Designing a nanobody against RecR

This site on recombination protein RecR, from an Elusimicrobiota bacterium, poses a mixed chemical problem. Loops rich in charged and polar groups lie beside hydrophobic side chains, so a binder must cover greasy surface while replacing the hydrogen bonds that polar groups make with water.

Target sequence: MKSKVLDILAQALRYSFPHVGPRQAERMALKLLVLREEEFNHLTDSMTQARRRITRCDLCQDLTESKRCKICANPERNHGVVCVVENPQDVEAIEASRSYFGLYHVLHGSLEPKMETGLAGPGGLTLESLWTRLEGDPLIQEVILALDYDTRGELTSLYLTREIKKNFPSLKLTRIGGGLPFGGEVLYMDPATLRQALQARIDLNRQADKAEIGA

Starting nanobody: QVQLQESGGGLVQAGGSLRLSCAASGNTSSIYYMGWYRQAPGKEREFVAGIWRNGNAFYADSVKGRFTISRDNAKNTVYLQMNSLKPEDTAVYYCAVGDVFSEPRSGGLSYWGQGTQVTVSS

Backbone model:
């Protein structure tokens, strides 16, 4: 079937969801159009309710049904350390490892290779909440970058390293430790690997001093 | 290595007060978390109070409002002020410390003291 309306729907699905190619997006669009009315209404009602009830934590930007997520609201956690991750699922992976008891900050994305487009955070990545948090809380002692070991994660890490060292020079800045192959994602790391990577995190303040000489 | 030296335990009547101290020595630069735990005869060791390097303190429900934890980072010492003591507070009290990633209630902390006896008579 050829239809401009169908093509618009398929394209919207393709660009809204990760790992969806043109063929899969078209199949999803066609399936949506042949759903029974009852099934379609259930799907759209579910989407509406989730968007209405789920918001971003006012401190860390993780998805939550309250103003502040349970992690940020927990006084027993180490509020002096903020672990920066790309996605809510990364929070769940690190929590499941039982290897970290500090706080998080969720970026909801990463830098694209073409970040020279003049945007402060390309691809919808916003950093204003992170900067506001670091400026407003002098009790934060360390920031840990726990971003994926891929091109986007490397670019995001380099950008954050530069900005944090420039604007917050007294903060200890570290990155989750190595041993991961390029293309490794925090979300898919097993608990033992995550524990080792956090324990072996690299001090980027000291690493930057040495990298100017050799790298 | 970190060594922990507890002091301040003893006998006290119900309603009384005690102040426990725990001084850490050795390689103390890795100490972020300091906490107090207790074990009554025949019971599991339980969390009492904890404090992070930045001063953020928290308590077990059973002691909230009666106990106060504090720390002196320059001396690497943690204190537990115990007021309005009850016979059920009778236990061996342990100091424990951990790094930046410690989970206070897990009991898997890096270093533990030998314990100090607190006995509350009615």
């Amino acid at each position: 079937m050829k239809s401009k309306v169908l093509d618009i729907l398929a394209q919207a699905l393709r660009y809204s969801f990760p790992h969806v190619g043109p063929r899969q997006a078209e199949r999803m669009a066609l399936k949506l159009l042949v759903l029974r009315e009852e099934e379609f209404n259930h799907l759209t009602d579910s989407m509406t309710q989730a968007r209405r009830r789920i918001t971003r934590c006012d401190l860390c930007q993780d998805l939550t049904e309250s103003k502040r997520c349970k992690i940020c609201a927990n006084p027993e956690r180490n509020h002096g350390v903020v672990c920066v991750v790309e996605n809510p699922q990364d929070v769940e992976a690190i929590e499941a490892s039982r290897s970290y008891f500090g706080l998080y900050h969720v970026l909801h994305g990463s830098l694209e290779p073409k970040m020279e487009t003049g945007l402060a955070g390309p691809g919808g990545l916003t950093l204003e909440s992170l900067w506001t948090r670091l400026e407003g809380d002098p009790l934060i002692q360390e920031v840990i970058l726990a971003l994926d070991y891929d091109t986007r994660g490397e670019l995001t890490s380099l950008y954050l390293t530069r900005e944090i060292k420039k604007n917050f020079p007294s903060l200890k800045l570290t990155r989750i430790g190595g041993g991961l192959p390029f293309g490794g994602e925090v979300l898919y790391m097993d608990p033992a690997t995550l524990r080792q990577a956090l324990q072996a995190r690299i001090d980027l303040n000291r690493q930057a001093d040495k990298a100017e000489i050799g790298a | 290595q970190v060594q922990l030296q507890e002091s301040g335990g003893g006998l006290v009547q119900a309603g009384g007060s005690l102040r426990l101290s725990c001084a850490a020595s050795g390689n103390t630069s890795s100490i972020y978390y300091m906490g107090w735990y207790r074990q009554a005869p025949g019971k599991e060791r339980e969390f009492v109070a904890g404090i992070w390097r930045n001063g953020n303190a928290f308590y077990a429900d059973s002691v909230k409002g009666r106990f106060t934890i504090s720390r002196d980072n320059a001396k690497n010492t943690v204190y537990l002020q115990m007021n309005s003591l009850k016979p059920e507070d009778t236990a061996v009290y342990y100091c424990a410390v951990g790094d930046v990633f410690s989970e206070p209630r897990s009991g898997g902390l890096s270093y533990w003291g030998q314990g100090t006896q607190v006995t509350v008579s009615s």

All structures and binding effects here are computed rather than measured. Numbering runs sequentially along each chain, not by an antibody scheme. Target residues are labelled RecR, and all others belong to the binder. Each step mutates the incumbent, the best design so far.

1. Q: Arg53 in CDR2 grazes RecR Gln141. Does R53T improve predicted binding over the incumbent?

A: No, it is on a par, and the incumbent stays. Thr53 packs against RecR Gln141 and Tyr32 gains a hydrogen bond to RecR Glu142, while Val100 loses its backbone bond to RecR Asn78. Gains and losses may cancel.

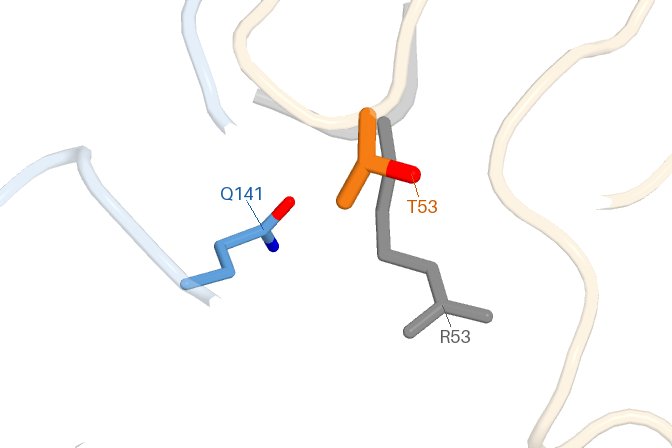
R53T beside RecR Gln141, with the old side chain gray, the new one orange and the target blue. Throughout, dashed lines are the polar contacts of just the one model drawn; the discussion ignores those that don't recur across predictions.

2. Q: Pro104 in CDR3 rests against RecR Phe101. In what direction, if any, does P104V move predicted binding?

A: Sharply downward, so proline stays. The variant cannot be placed reliably on the target. Valine is also hydrophobic, which suggests that proline's restraint on the backbone is what matters.

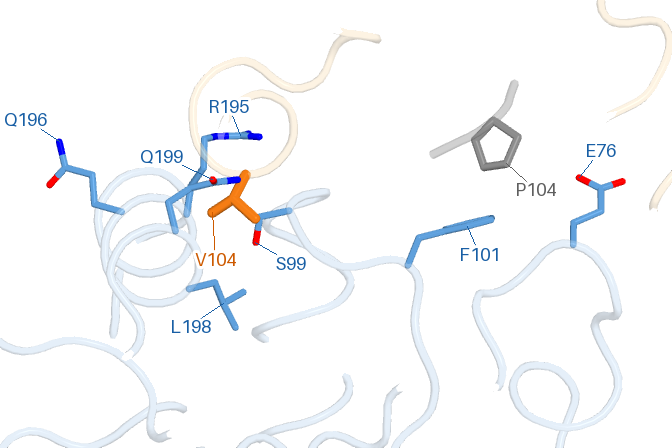
P104V laid onto the earlier pose, with RecR residues including Glu76, Phe101 and Leu198.

3. Q: Glu103 in CDR3 forms a salt bridge with RecR Arg98 and leans on RecR Phe101. How does E103P compare with the incumbent in predicted affinity?

A: It matches closely and is not kept. Pro103 retains the aromatic contact without the salt bridge, and Trp52 gains a hydrogen bond to the RecR Arg77 backbone. The charge appears dispensable.

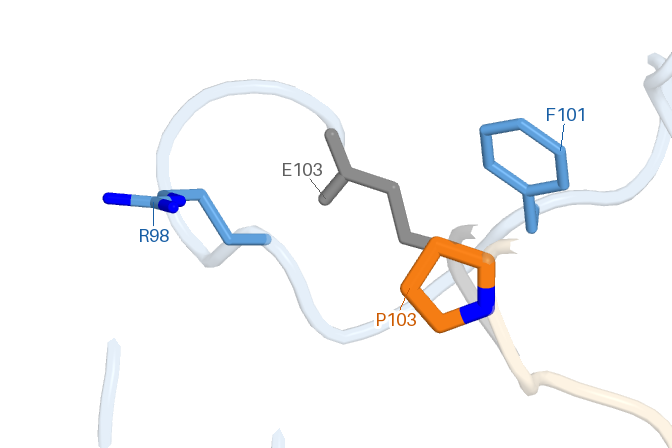
E103P with RecR Arg98 and Phe101.

4. Q: Trp52 in CDR2 hydrogen-bonds to the RecR Glu76 backbone and lies against RecR Arg77 and Asn78. What is the verdict on W52A: tighter, looser or the same?

A: Far looser, by prediction, and it is dropped. No dependable binding mode emerges. Alanine has neither the broad ring nor its NH donor, so an anchor on this target loop is probably lost.

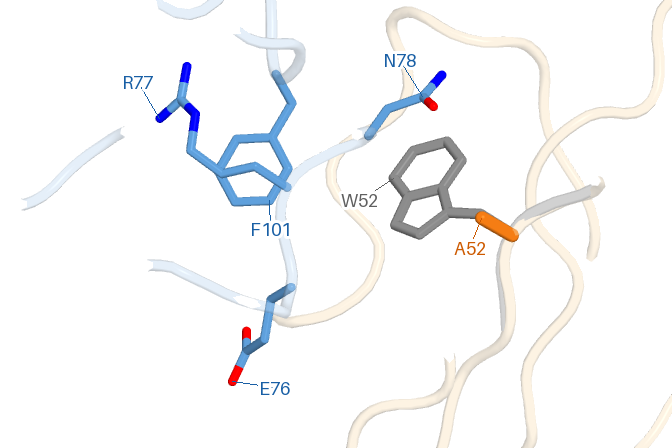
W52A laid onto the earlier pose, with RecR Glu76, Arg77, Asn78 and Phe101.

5. Q: Glu103 still pairs with RecR Arg98 and contacts RecR Phe101. Is E103S expected to bind more or less avidly?

A: About equally, so glutamate remains. Ser103 keeps only the contact with RecR Phe101. With both serine and proline tolerated, the salt bridge seems to add little, perhaps because water competes for the charges.

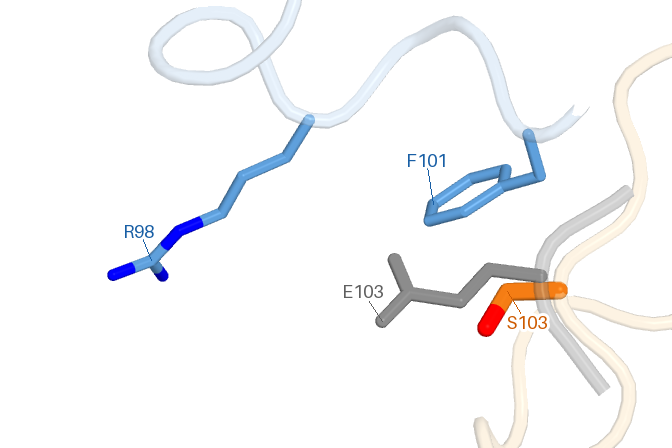
E103S with RecR Arg98 and Phe101.

6. Q: Tyr32 in CDR1 just reaches RecR Asn78, Gln141 and Glu142. With Y32W as the only difference, does predicted binding remain the same?

A: No, it increases, and this variant becomes the incumbent. Trp32 packs against RecR Gln141. The larger ring probably spans a gap that tyrosine leaves open, offering a flat face to the glutamine.

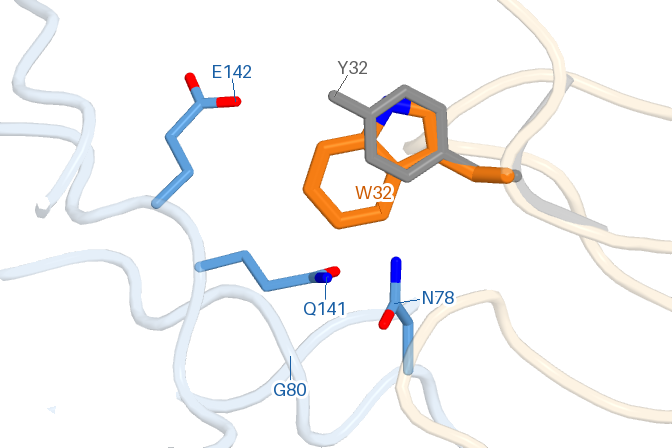
Y32W with RecR Asn78, Gly80, Gln141 and Glu142.

7. Q: Phe58 in CDR2 sits against RecR Glu76, and Asp99 in CDR3 skims RecR Gln199. Do F58S and D99N together improve predicted binding?

A: No, it declines steeply, and both are discarded. The modelled placement becomes uncertain. Losing the ring may uncover the target loop, or losing the charge may unsettle CDR3, but this step cannot separate the two.

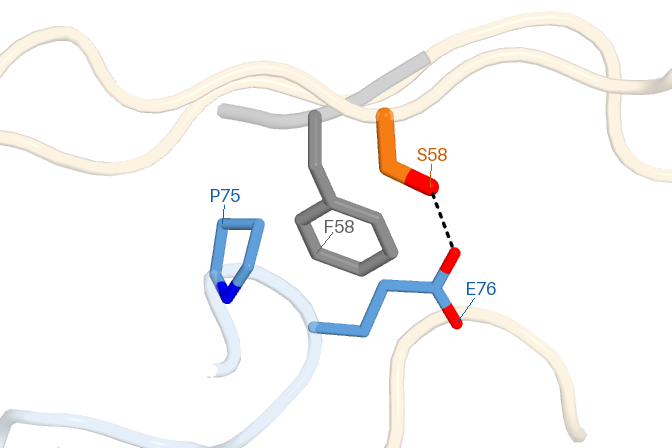
F58S with RecR Pro75 and Glu76.

8. Q: Trp52 holds the RecR loop from Glu76 to Asn78. Which way, if any, does W52Y move predicted binding?

A: Far downward, so tryptophan stays. No convincing complex results. Since tyrosine fares poorly, as alanine does, an aromatic ring alone seems insufficient. The indole's shape and the placement of its donor probably matter.

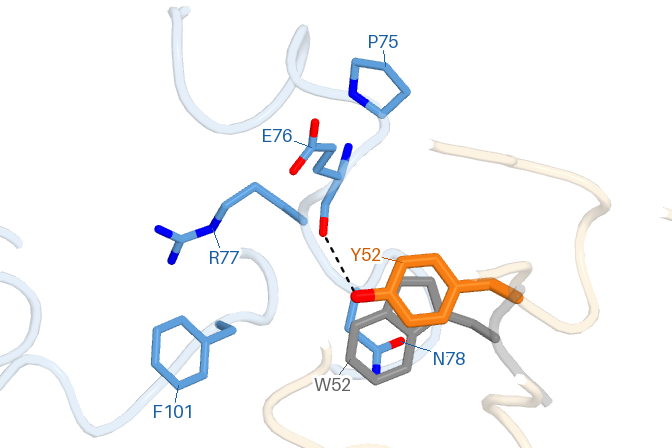
W52Y with RecR Pro75, Glu76, Arg77, Asn78 and Phe101.

9. Q: Arg53 now packs against RecR Gln141, while Val100 in CDR3 contacts RecR Val81 and bonds through its backbone to RecR Asn78. How does R53K with V100G compare in predicted affinity?

A: It roughly matches the incumbent, which stays. Both new residues make only glancing contact, and the binder loses its packing on RecR Gln199 and its salt bridge to RecR Arg98. New contacts may compensate, including a backbone hydrogen bond between binder Phe101 and RecR Tyr100.

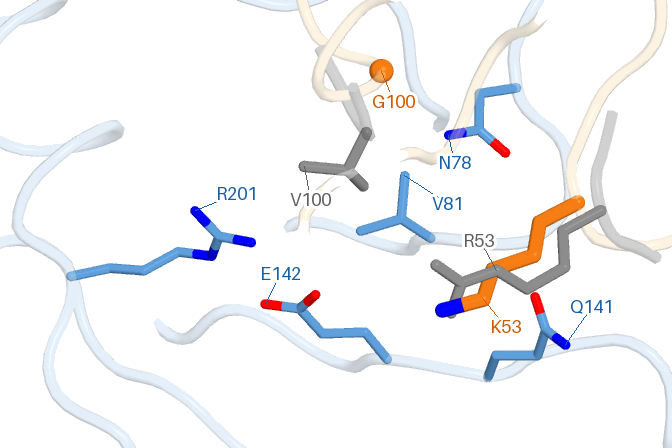
V100G and R53K with RecR Asn78, Val81, Gln141, Glu142 and Arg201.

10. Q: In CDR3, binder Phe101 nestles among RecR Tyr100, Ile144, Leu198, Gln199 and Arg201, while Ser102 brushes RecR Phe101. Do F101E and S102K make predicted binding tighter, looser or the same?

A: Much looser, and neither is kept. The variant has no trustworthy placement. Burying glutamate in a largely hydrophobic patch is a plausible cause, though the lysine may contribute.

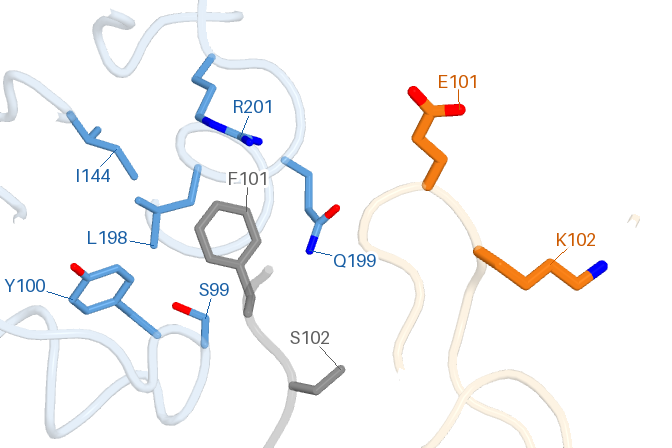
F101E and S102K laid onto the earlier pose, with RecR residues including Tyr100, Ile144 and Leu198.

11. Q: Arg53 lies against RecR Gln141. Is R53P expected to bind more or less avidly than the incumbent?

A: Far less avidly, and it is rejected. Pro53 has no lasting target contact. The binder's contacts with RecR Gln199 and Arg98 also go, but step 9 tolerates that, so contacts explain little. Proline may distort the backbone next to Trp52.

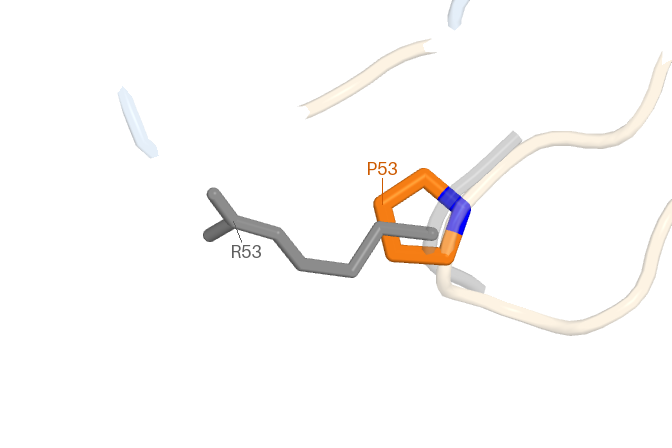
R53P with the old binder laid onto the new pose and no target residue near enough to draw.

12. Q: Pro104 still meets RecR Phe101. With P104I as the only difference, does predicted binding remain the same?

A: No, it decreases greatly, and the incumbent stands. The bound arrangement is again uncertain. Isoleucine and valine both branch near the backbone and lack proline's ring, supporting the idea that loop shape matters here.

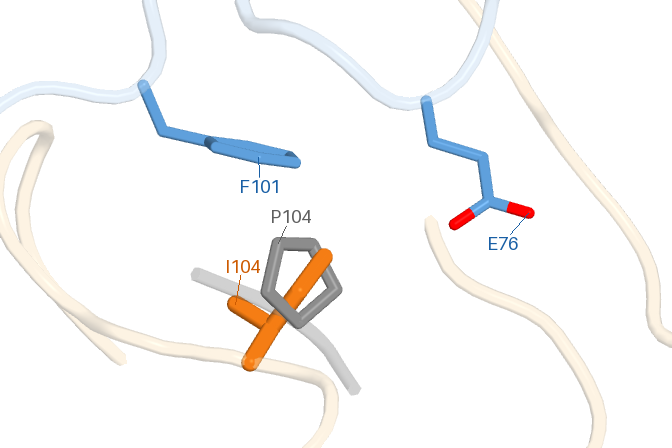
P104I laid onto the earlier pose, with RecR Glu76 and Phe101.

13. Q: Asn54 in CDR2 lightly touches RecR His79, Gly80, Leu139 and Gln141. Does N54G improve predicted binding?

A: Yes, and it joins Y32W in the incumbent. Gly54 itself makes little contact, but Asn56 gains a hydrogen bond to the RecR Arg77 backbone and packs against RecR His79. Glycine's small size and backbone freedom may let the loop settle closer.

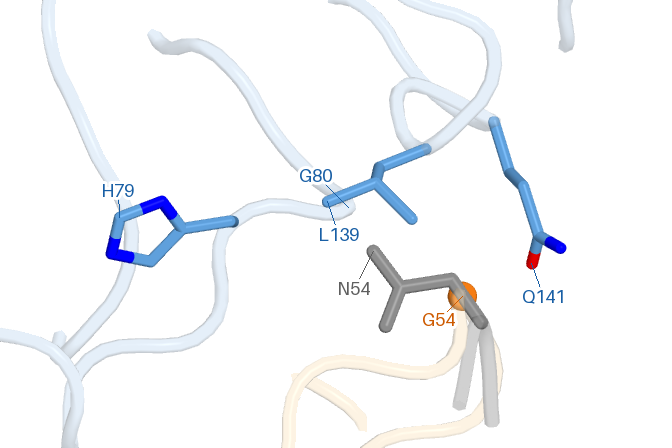
N54G with RecR His79, Gly80, Leu139 and Gln141.

14. Q: Tyr33 in CDR1 has no consistent target contact. In what direction, if any, does Y33F move predicted binding?

A: It stays about level, and tyrosine is retained. Phe33 is no more engaged, so the hydroxyl probably contributes little to the interface.

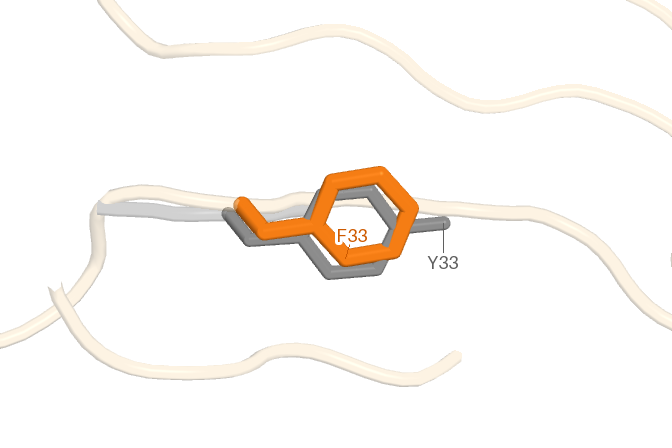
Y33F, with no target residue near enough to draw.

15. Q: Binder Phe101 occupies the patch around RecR Tyr100, Ile144 and Leu198. How does F101L compare in predicted affinity?

A: It comes out about even and is not adopted. Leu101 contacts RecR Tyr100, Leu198 and Gln199 but gives up RecR Ile144 and Arg201. Elsewhere, Arg53 trades packing for a hydrogen bond to RecR Gln141. Hydrophobic bulk seems sufficient at position 101, even without a ring.

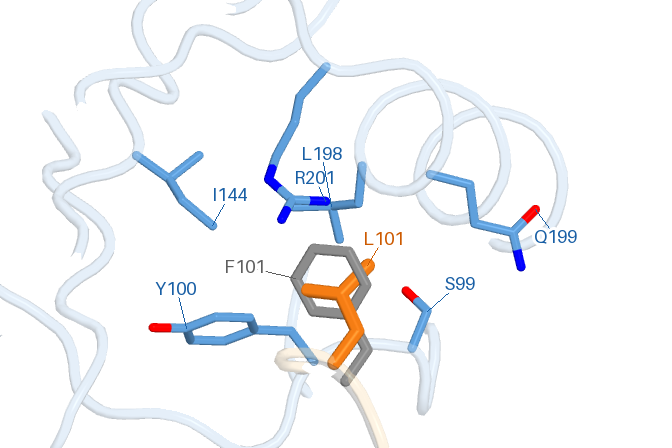
F101L with RecR residues including Tyr100, Ile144, Leu198 and Arg201.

16. Q: Arg53 rests on RecR Gln141, and Ser102 grazes RecR Phe101. What is the verdict on R53L with S102Q: tighter, looser or the same?

A: Tighter, by prediction, and both are carried forward. Leu53 and Gln102 only brush those same partners, so the contacts do not explain the gain, and neither mutation can be credited alone.

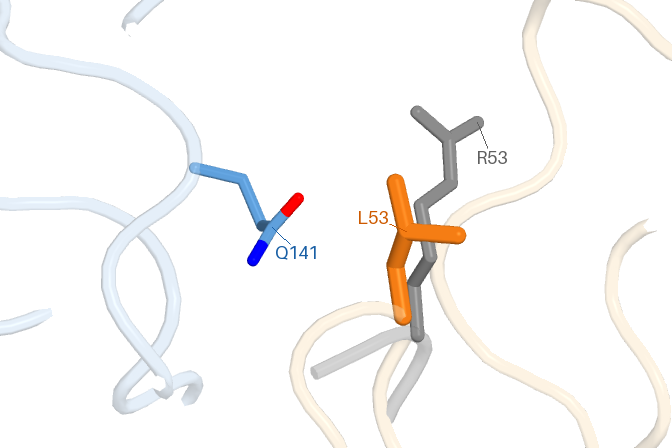
R53L with RecR Gln141.

The best design carries Y32W, R53L, N54G and S102Q, and is predicted to bind far better than the starting nanobody.

Final sequence: QVQLQESGGGLVQAGGSLRLSCAASGNTSSIWYMGWYRQAPGKEREFVAGIWLGGNAFYADSVKGRFTISRDNAKNTVYLQMNSLKPEDTAVYYCAVGDVFQEPRSGGLSYWGQGTQVTVSS

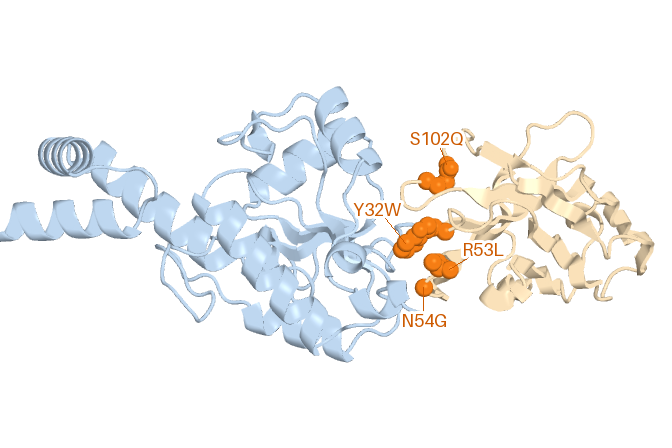
The final complex, with RecR pale blue, the binder pale orange and side chains that differ from the start as orange spheres.

The predictions favor a binder that grips the RecR loop from Pro75 to His79 largely by its backbone. Trp52 and Asn56 supply the hydrogen bonds, apparently helped by glycine at 54, while Phe58 packs alongside and Arg105 pairs with RecR Glu76. They also favor tryptophan at 32, against RecR Gly80, Gln141 and Glu142. In CDR3 they favor a bulky hydrophobe at 101, either phenylalanine or leucine, and proline at 104 against RecR Phe101.

Position 103 needs no charge in these models, and 53 accepts varied side chains. The changes to avoid are replacing Trp52, exchanging Pro104 for a branched residue, and putting proline at 53. The pairs F58S with D99N and F101E with S102K are also disfavored, though the blame within each remains unresolved.